# Lethal factor and a minibinder: a design notebook

The target is lethal factor; the chain shown may be one domain of it.

Target sequence: MREGKPREIDEVLSVGKDVHDKYGEDIDNLSAATLKESKSGVLGFFDGGGGIALNKRYLDSKKMDKAIDEAISDGYHPPRGKKTGLQSVAAHEYGHKLTEAAGRRHGKSLDAMADEIVKEARQTTGHRGVVKMASKISKYATVSNAEAVAEAFTDVYCNGGRAKRESIAIVNALDKRFGL

Starting binder sequence: SVFFFHIGLMQRYREALKAGLSAEEFRRVAEAHYEEFKRENPRYLSEGDIRQMQRLVDMVVAEAERKLRQ

Computed backbone of the complex, before any changes:
């Protein structure tokens, strides 16, 4: 149990458990992240090296709920449904880990795998362009295909059947890379 | 992932709207955030992340230019 913040740690670990249960033990070591402090307002990182780093300054369920709800209100992030703000952020970062893991299974970089997944979802949904499709998920999803996959994963994780059809198409394409 | 840079950028945008900053003043705030984030997180930022942060700044500043002129 991490010192001083057991509720917040449990929130993040619950997402990790859900990801592990669905995608199996081949997902990289998703144990509790290395905690860091930052003055920049950084809330956490996907570190690329095998873990998810969370900013200890913002490892606070109440502050994270506020920050995420503001981003949702501005259209920059998908709804979080019954998940906490920390769970939403953790889902986003696990979306990157899953894309990376899918890439490793298929001999592709994270970015190349994200491109493939988003292209497949574009075809499934009938969108003419990936940016337009991603914009249906969130403004942040239009930053890159890797971010579109992470945002789509967040939407499906938090909202289930109420997720955007674009998010569902992306997650279905991602799931195929794990034989699901 | 530059998601957390994005959250900090949106917080600064909301503050700029409340403070009545011009779009030009907000651009300077956004660029300061970008430079501060790079300085404090050098080990976690690839060249691709840097390009994505630049894209995010441009997107939010463009939104600010539309809203601050209305």
């Amino acid at each position: 149990m991490r010192e001083g913040k057991p509720r917040e740690i449990d929130e993040v670990l619950s997402v990790g458990k859900d990801v592990h249960d669905k995608y199996g033990e081949d997902i990289d070591n998703l144990s509790a992240a290395t905690l860091k402090e930052s003055k920049s307002g950084v809330l956490g990182f996907f570190d690329g090296g095998g873990g998810i780093a969370l900013n200890k300054r913002y490892l606070d369920s109440k502050k994270m709920d506020k920050a995420i709800d503001e981003a949702i209100s501005d259209g920059y992030h998908p709804p979080r449904g019954k998940k906490t703000g920390l769970q939403s952020v953790a889902a986003h970062e696990y979306g990157h880990k899953l894309t990376e893991a899918a890439g490793r299974r298929h001999g592709k970089s994270l970015d190349a795998m994200a491109d493939e997944i988003v292209k497949e979802a574009r075809q499934t949904t009938g969108h003419r362009g990936v940016v337009k499709m991603a914009s249906k998920i969130s403004k942040y999803a239009t930053v890159s295909n890797a971010e579109a996959v992470a945002e789509a994963f967040t939407d499906v994780y938090c909202n289930g059947g109420r997720a955007k059809r674009e998010s569902i198409a992306i997650v279905n394409a991602l799931d195929k890379r794990f034989g699901l | 992932s530059v998601f957390f840079f994005h959250i900090g950028l949106m917080q600064r945008y909301r503050e700029a709207l409340k403070a009545g900053l011009s779009a030009e003043e907000f651009r300077r705030v956004a660029e300061a955030h970008y430079e501060e984030f790079k300085r404090e997180n050098p080990r976690y930022l690839s060249e691709g992340d840097i390009r994505q942060m630049q894209r995010l700044v441009d997107m939010v500043v463009a939104e600010a230019e539309r809203k601050l002129r209305q």

Every structure and every verdict below is a prediction model's reading of the interface, computed rather than measured in a laboratory.

## Helix 1, helix 2 and the target's Phe45

Step 1 combines two substitutions, I7A + F37L. In the binder, Ile7 on helix 1 lightly touches the target's Leu43, Ala67, Ile68 and Ala71, while Phe37 on helix 2 rests against the target's Val42 and Phe45. Together the changes are predicted to be damaging, so the starting design remains the running best. Neither new side chain is placed with confidence, so the contacts cannot show how the loss arises. Both replacements are smaller, and reduced hydrophobic surface is a likely cause, but the two effects cannot be separated.

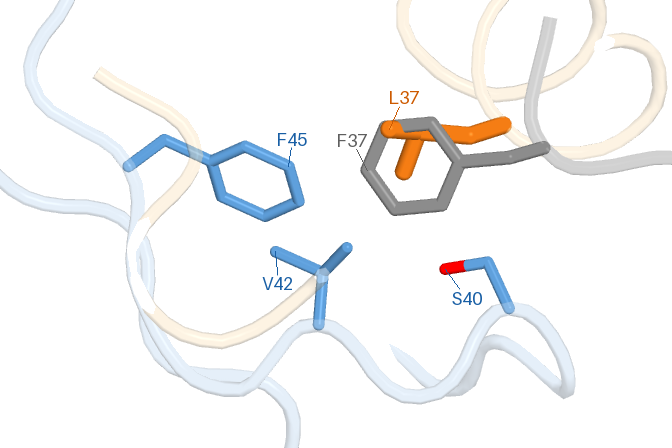
Close-up of F37L near target residues Ser40, Val42 and Phe45, with the old side chain in gray, the new one in orange and the target in blue. Dashes in these pictures mark polar contacts in a single prediction; some don't hold up in repeat predictions, and the text doesn't count them.

Step 2 tries F4A + R14F. Phe4, on helix 1, lies against the target's Leu43, Gly44, Phe45 and Val89. Arg14, farther along the same helix, hydrogen-bonds to the backbone of the target's Glu70 and forms a salt bridge with its Asp74. Predicted affinity is essentially unchanged, and the substitutions are not carried forward. Ala4 has no lasting contact with the target, whereas Phe14 still sits against Glu70 and Asp74. The binder's Lys67 gains a salt bridge with Asp74, which may offset some of what is lost.

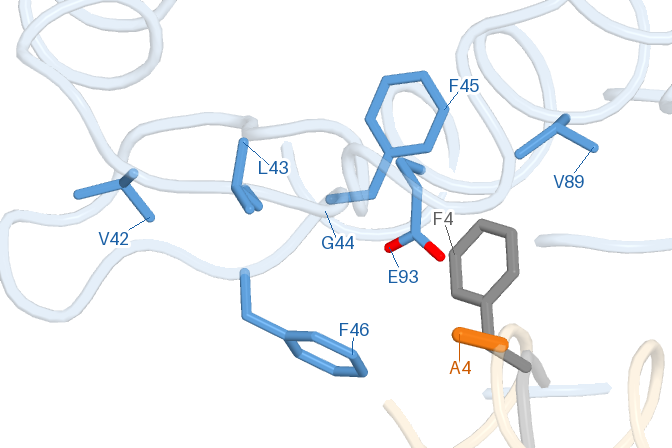
Close-up of F4A with target residues including Leu43, Gly44, Phe45 and Val89.

Step 3 returns to the running best with F37M + Y44M. Phe37 touches the target's Val42 and Phe45; Tyr44, in the loop after helix 2, touches Phe45 and Asp47. The pair is predicted to be tolerated, with no clear gain or loss, and the running best stays as it is. Neither methionine keeps a steady contact with the target. The contacts therefore don't explain why the result is so even.

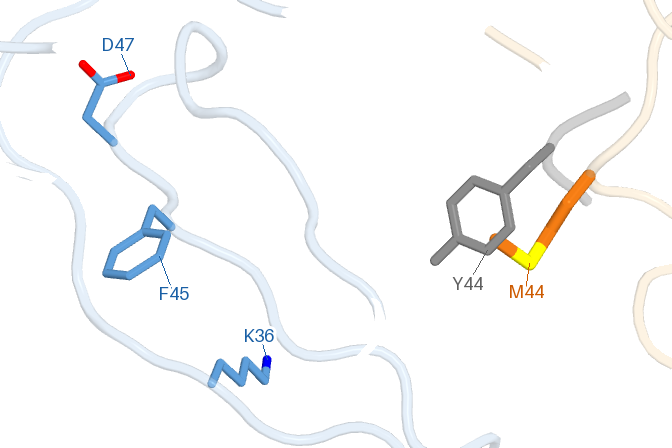
Close-up of Y44M with target residues Lys36, Phe45 and Asp47.

Step 4 pairs F4L + F37Y. The old Phe4 covers the target's Leu43, Gly44, Phe45 and Val89, and the old Phe37 covers Val42 and Phe45. This combination is predicted to be advantageous, and both substitutions enter the running best. Leu4 keeps Leu43, Gly44 and Val89 and reaches Phe46 and Ile52, while Tyr37 holds the same two neighbors as before. The binder's Ile7 also gains contact with Ala67. Leucine is smaller than phenylalanine but still hydrophobic, which may suit this surface; the share owed to each change is unknown.

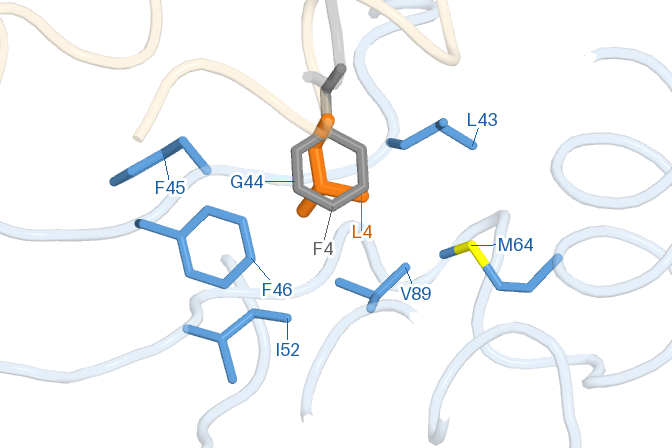
Close-up of F4L with target residues including Leu43, Gly44, Phe46, Ile52 and Val89.

## Helix 1 near His92, and the Tyr44 loop

Step 5 makes F3N + R55V. Phe3, near the start of helix 1, contacts the target's Ile68, His77, Val89, His92 and Tyr140. Arg55, on helix 3, lightly touches Val143. The model expects a large drop in affinity, and the running best is kept. Neither new residue has a reliable placement. Asparagine is polar and lacks an aromatic ring, so it is probably a poor stand-in for Phe3, although R55V may contribute too.

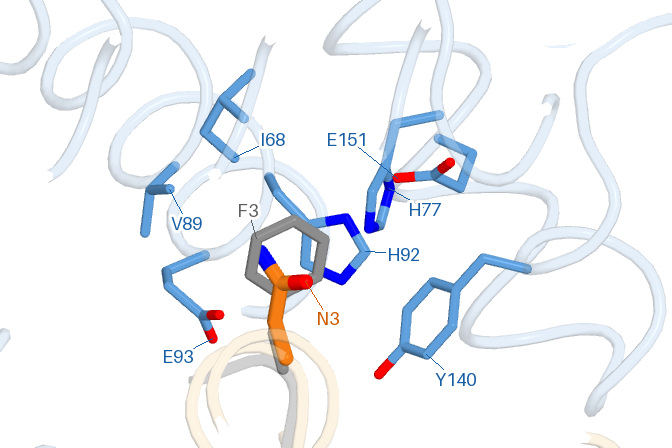
Close-up of F3N with target residues including Ile68, His77, Val89, His92 and Tyr140.

Step 6 changes only the first of those positions, with F3L. The old Phe3 has the same five target neighbors: Ile68, His77, Val89, His92 and Tyr140. The substitution is predicted to diminish binding and is dropped. Leu3 retains all of them except Ile68, but the pose shifts, and the binder's Leu4 leaves Leu43 and Gly44 for Leu54 and Tyr58. Since leucine is also hydrophobic, the size and aromatic character of phenylalanine probably matter here.

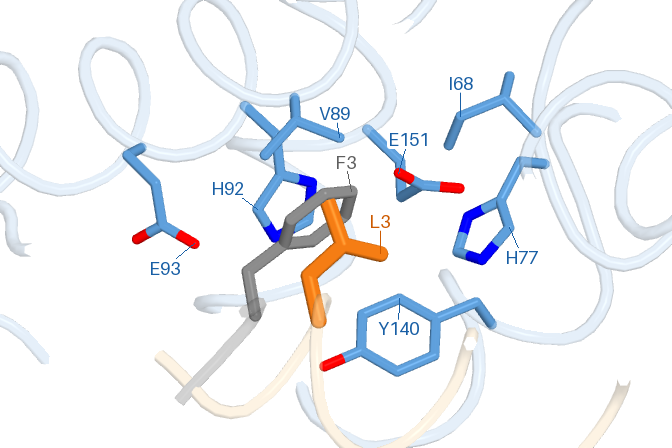
Close-up of F3L with target residues including Ile68, His77, Val89, His92 and Tyr140.

Step 7 tests Y44M alone. Tyr44 sits in the loop against the target's Phe45 and Asp47. Predicted affinity is lower, and tyrosine stays in the running best. Met44 holds on to Phe45 but loses Asp47, and elsewhere the binder's Tyr37 loses its contact with Phe45. Methionine lacks tyrosine's ring and hydroxyl, a plausible reason for the cost. The same substitution looked neutral beside F37M in the starting design, so its effect may depend on the surrounding sequence.

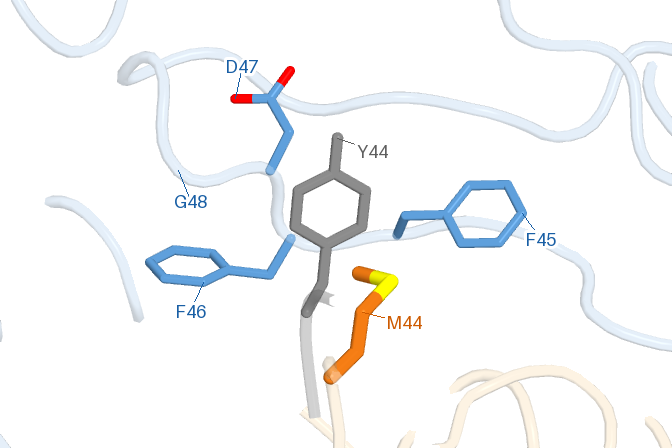
Close-up of Y44M with target residues Phe45, Phe46, Asp47 and Gly48.

## Around the target's Asp74 and Val42

Step 8 is R14H. In the running best, Arg14 on helix 1 lies against the target's Glu70, hydrogen-bonds to Ser73 and forms a salt bridge with Asp74. The change is predicted to boost binding, and His14 is carried forward. Histidine still touches Glu70 and makes a hydrogen bond to Asp74. A smaller side chain that remains polar may be better suited to this acidic patch, even without the modelled salt bridge.

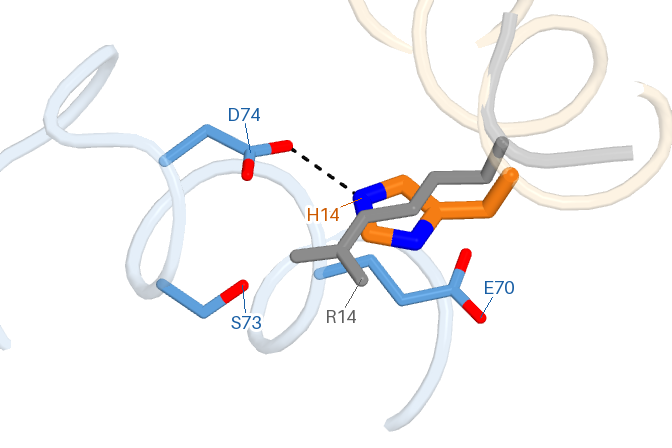
Close-up of R14H with target residues Glu70, Ser73 and Asp74.

Step 9 is H33Y. His33, on helix 2, makes only light contact with the target's Val42. The substitution is predicted to be damaging, and histidine is retained. Tyr33 has no steady contact of its own, and nearby hydrogen bonds disappear: Arg12 to the backbone of Gly41, and Tyr37 to the backbone of Gly44. The larger side chain may disturb its neighbors, though the contacts do not prove it.

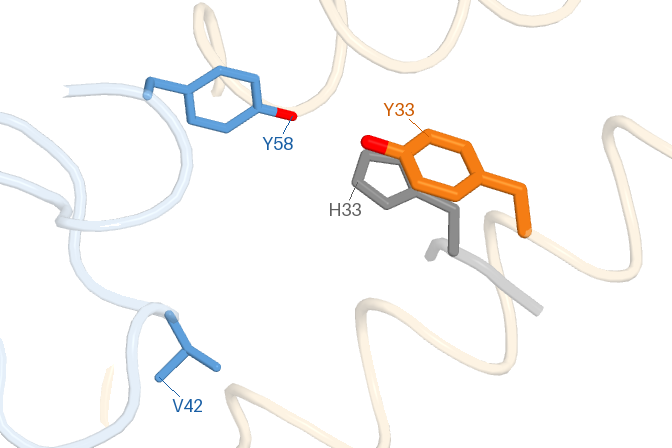
Close-up of H33Y with target residues Val42 and Tyr58.

Step 10 joins L4W + R12L. Leu4 rests on the target's Leu43, Gly44 and Phe45; Arg12, also on helix 1, hydrogen-bonds to the backbone of Gly41. Predicted affinity falls sharply, leaving the running best unchanged. Trp4 keeps the same three neighbors, but Leu12 has no lasting contact, and the binder's Ile7 loses Ala67 and His77. Leucine's side chain cannot hydrogen-bond as arginine's does, a probable part of the loss; how much tryptophan adds is unresolved.

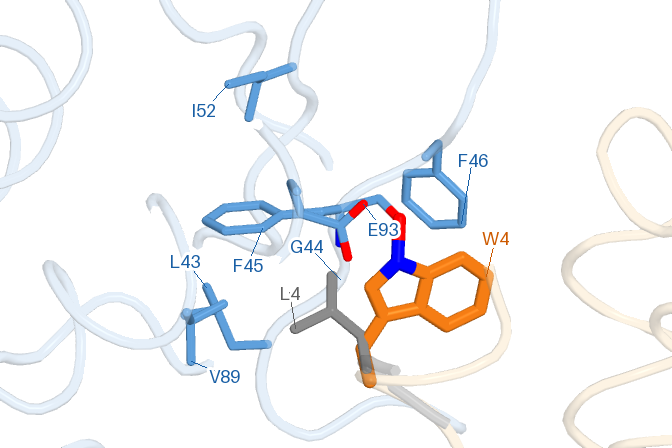
Close-up of L4W with target residues including Leu43, Gly44, Phe45, Ile52 and Val89.

Step 11 brings together Y13R + Y37V + E63D. Tyr13, on helix 1, lightly touches the target's Asp74. Tyr37 contacts Val42 and Phe45 and hydrogen-bonds to the backbone of Gly44. Glu63, on helix 3, hydrogen-bonds to Tyr76 and forms a salt bridge with Lys139, but sits near the like-charged Asp74. The set is predicted to diminish binding and is not kept. Arg13 gains a salt bridge with Asp74 and Asp63 preserves both polar links, yet the pose shifts and Val37 only grazes Val42. The smaller, nonpolar valine is one plausible culprit among three changes.

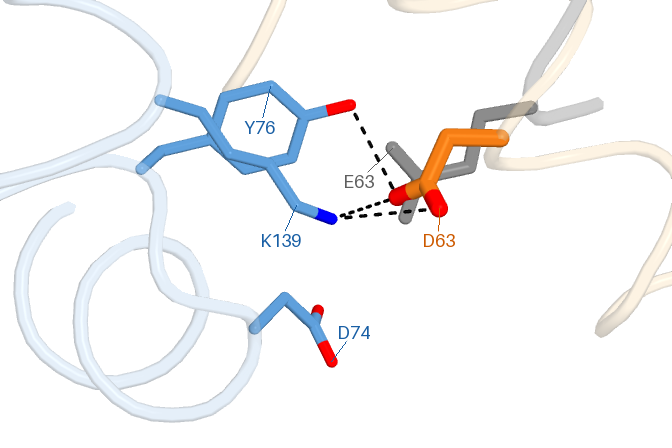
Close-up of E63D with target residues Asp74, Tyr76 and Lys139.

## Helix 2 beside the target's Ser38 and Ser40

Step 12 applies E40R + L56M. Glu40, on helix 2, forms a salt bridge with the target's Lys36, hydrogen-bonds to Ser38 and Ser40, and touches Val42. Leu56, on helix 3, lies against Tyr140 and Val143. The model scores the pair as damaging, and neither change is retained. Arg40 merely brushes Ser40, while Met56 keeps Tyr140 but loses Val143. Arginine shares Lys36's positive charge and cannot replace glutamate's salt bridge, which may account for part of the loss.

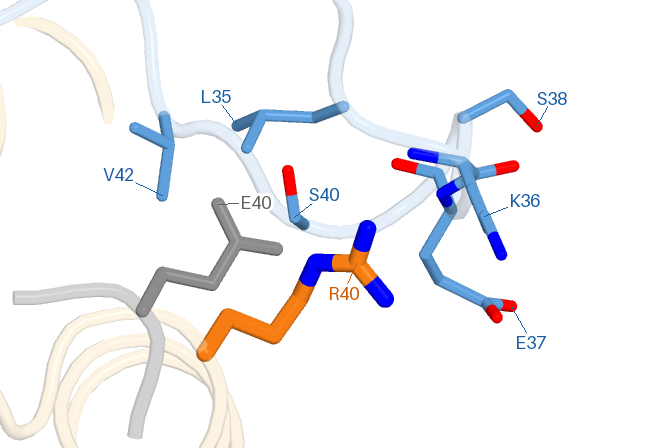
Close-up of E40R with target residues including Lys36, Ser38, Ser40 and Val42.

Step 13 couples E36D + E40R. Glu36 touches the target's Ser40 and Val42 and hydrogen-bonds to the backbone of Gly41; Glu40 has the contacts described in the previous step. Predicted affinity is again lower, so both glutamates remain. Neither replacement holds a steady contact with the target. Aspartate keeps the charge but is shorter, and arginine reverses it; either could weaken this edge, and the pair does not separate them.

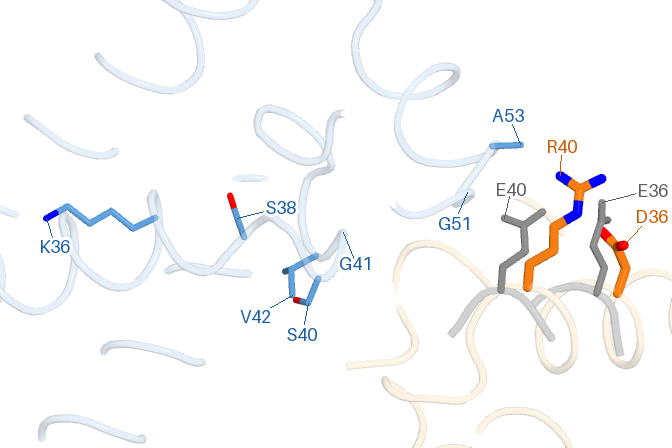
Close-up of E40R and E36D with target residues including Lys36, Ser38, Ser40, Gly41 and Val42.

## The target's Asp74, Tyr76 and Val143

Step 14 is Y13K. Tyr13 makes a light contact with the target's Asp74. On its own, the substitution is predicted to be damaging, and tyrosine stays. Lys13 does form a salt bridge with Asp74, but the binder's His6 and Ile7 both lose contact with His77. The added charge pairing evidently does not make up for the change in the model's view, perhaps because tyrosine's aromatic surface is lost.

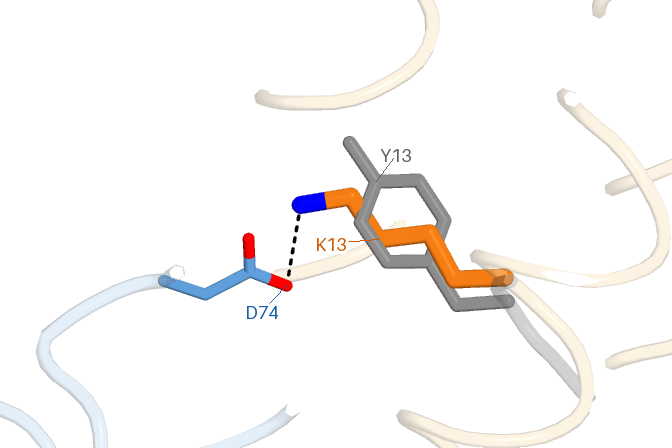
Close-up of Y13K with target residue Asp74.

Step 15 combines K18V + Y44M + E63D. Lys18, on helix 1, lies near the target's like-charged Lys66; Tyr44 touches Asp47; Glu63 hydrogen-bonds to Tyr76 and bridges to Lys139. The trio is predicted to lower affinity, and the running best stands. Val18 makes no steady contact, Met44 moves to Phe46, and Asp63 keeps its two polar links. Arg12 and Glu36 lose their hydrogen bonds to the backbone of Gly41. Losing tyrosine at 44 is a reasonable suspect, given step 7, but not an isolated cause.

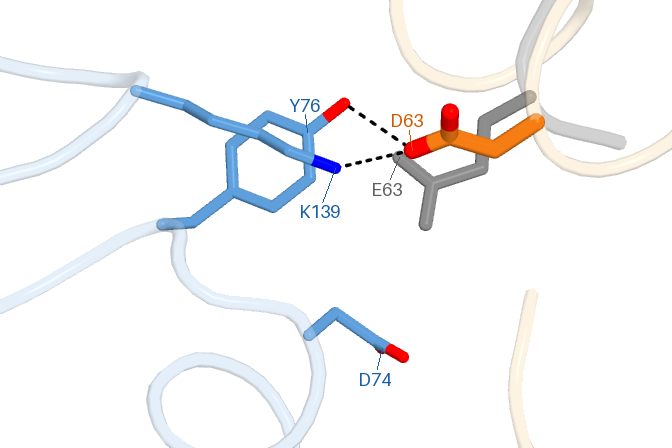
Close-up of E63D with target residues Asp74, Tyr76 and Lys139.

Step 16 is Q52I. Gln52, on helix 3, rests against the target's Val143. The model predicts higher affinity, and Ile52 joins the running best. Isoleucine keeps the contact with Val143, even as Ser1 loses a hydrogen bond to His96 and Glu40 loses its salt bridge with Lys36. A hydrophobic side chain probably matches valine better than glutamine's polar one.

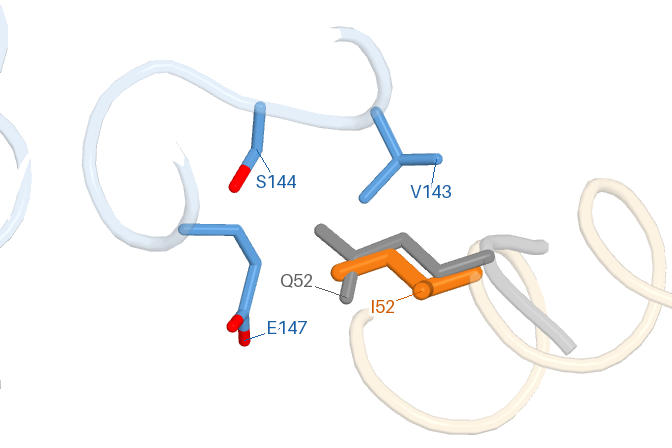
Close-up of Q52I with target residues Val143, Ser144 and Glu147.

Step 17 makes V2P + R55K + E63D. Val2, at the start of helix 1, lightly touches the target's Tyr140; Arg55 lies against Val143; Glu63 hydrogen-bonds to Tyr76 and bridges to Lys139, near the like-charged Asp74. The combination is predicted to be advantageous, and all three substitutions are carried forward. Pro2 lightly touches Tyr140 and Glu147, Lys55 keeps Val143, and Asp63 retains its polar links while also resting on Tyr76. The shorter acid may ease repulsion from Asp74, but no single change can claim the gain.

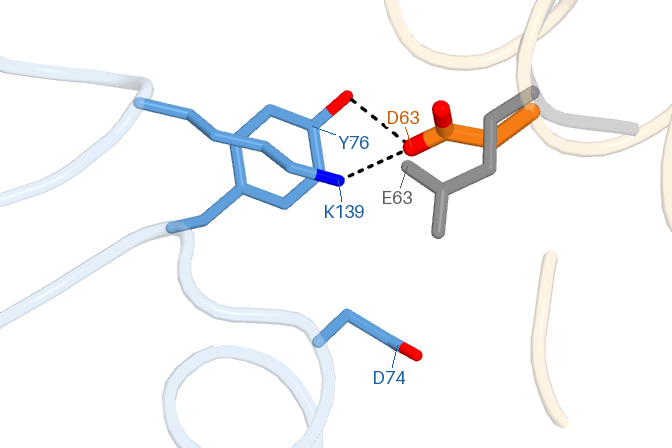
Close-up of E63D with target residues Asp74, Tyr76 and Lys139.

Step 18 is D63L. Asp63 hydrogen-bonds to the target's Tyr76, rests against it and forms a salt bridge with Lys139. The substitution is predicted to diminish binding, and aspartate remains. Leu63 only skims Tyr76, and the link to Lys139 is gone. Leucine offers neither the charge nor the hydrogen bonding of an acid, the likely reason for the drop.

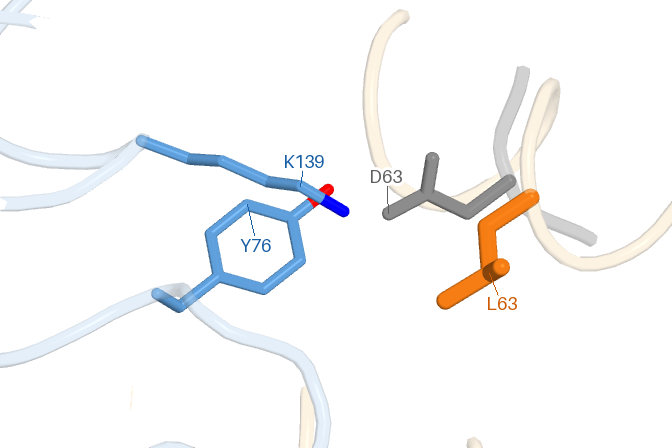
Close-up of D63L with target residues Tyr76 and Lys139.

The overall best is the design from step 17, which carries V2P + F4L + R14H + F37Y + Q52I + R55K + E63D. Its predicted affinity is far higher than that of the starting design.

Final binder sequence: SPFLFHIGLMQRYHEALKAGLSAEEFRRVAEAHYEEYKRENPRYLSEGDIRIMQKLVDMVVADAERKLRQ

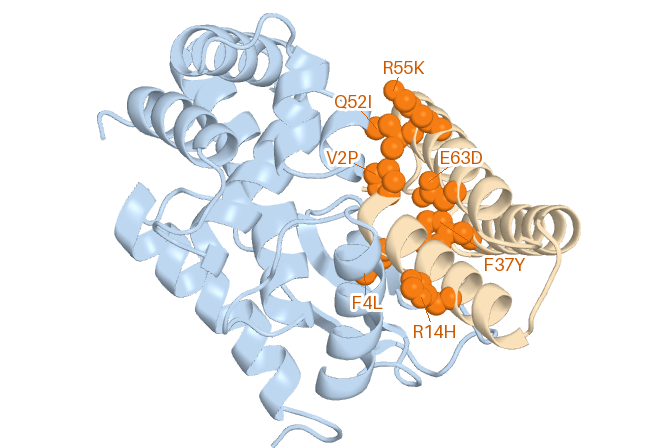
The whole final complex, with the target in pale blue, the binder in pale orange and the side chains that differ from the start as orange spheres.

## What this target wants from a binder

The predictions favor a hydrophobic helix 1 with phenylalanine at position 3, set among the target's Ile68, His77, Val89, His92 and Tyr140; leucine alone is costly there. Position 4 appears to suit leucine, though every test of it came with another change. Position 14 favors histidine beside Glu70 and Asp74, while position 13 favors tyrosine over lysine, despite the salt bridge that lysine gains.

On helix 2, an aromatic residue at 37 and glutamates at 36 and 40 look worth keeping, but those tests were all combined. Histidine at 33 and tyrosine at 44 are the safer choices.

On helix 3, isoleucine at 52 suits Val143, and an acid at 63 suits Tyr76 and Lys139. Aspartate appears in both favorable and unfavorable combinations, so its advantage over glutamate is unproven.

What to avoid is polar asparagine at 3, leucine at 63, and the assumption that one new salt bridge will repay disturbed contacts elsewhere.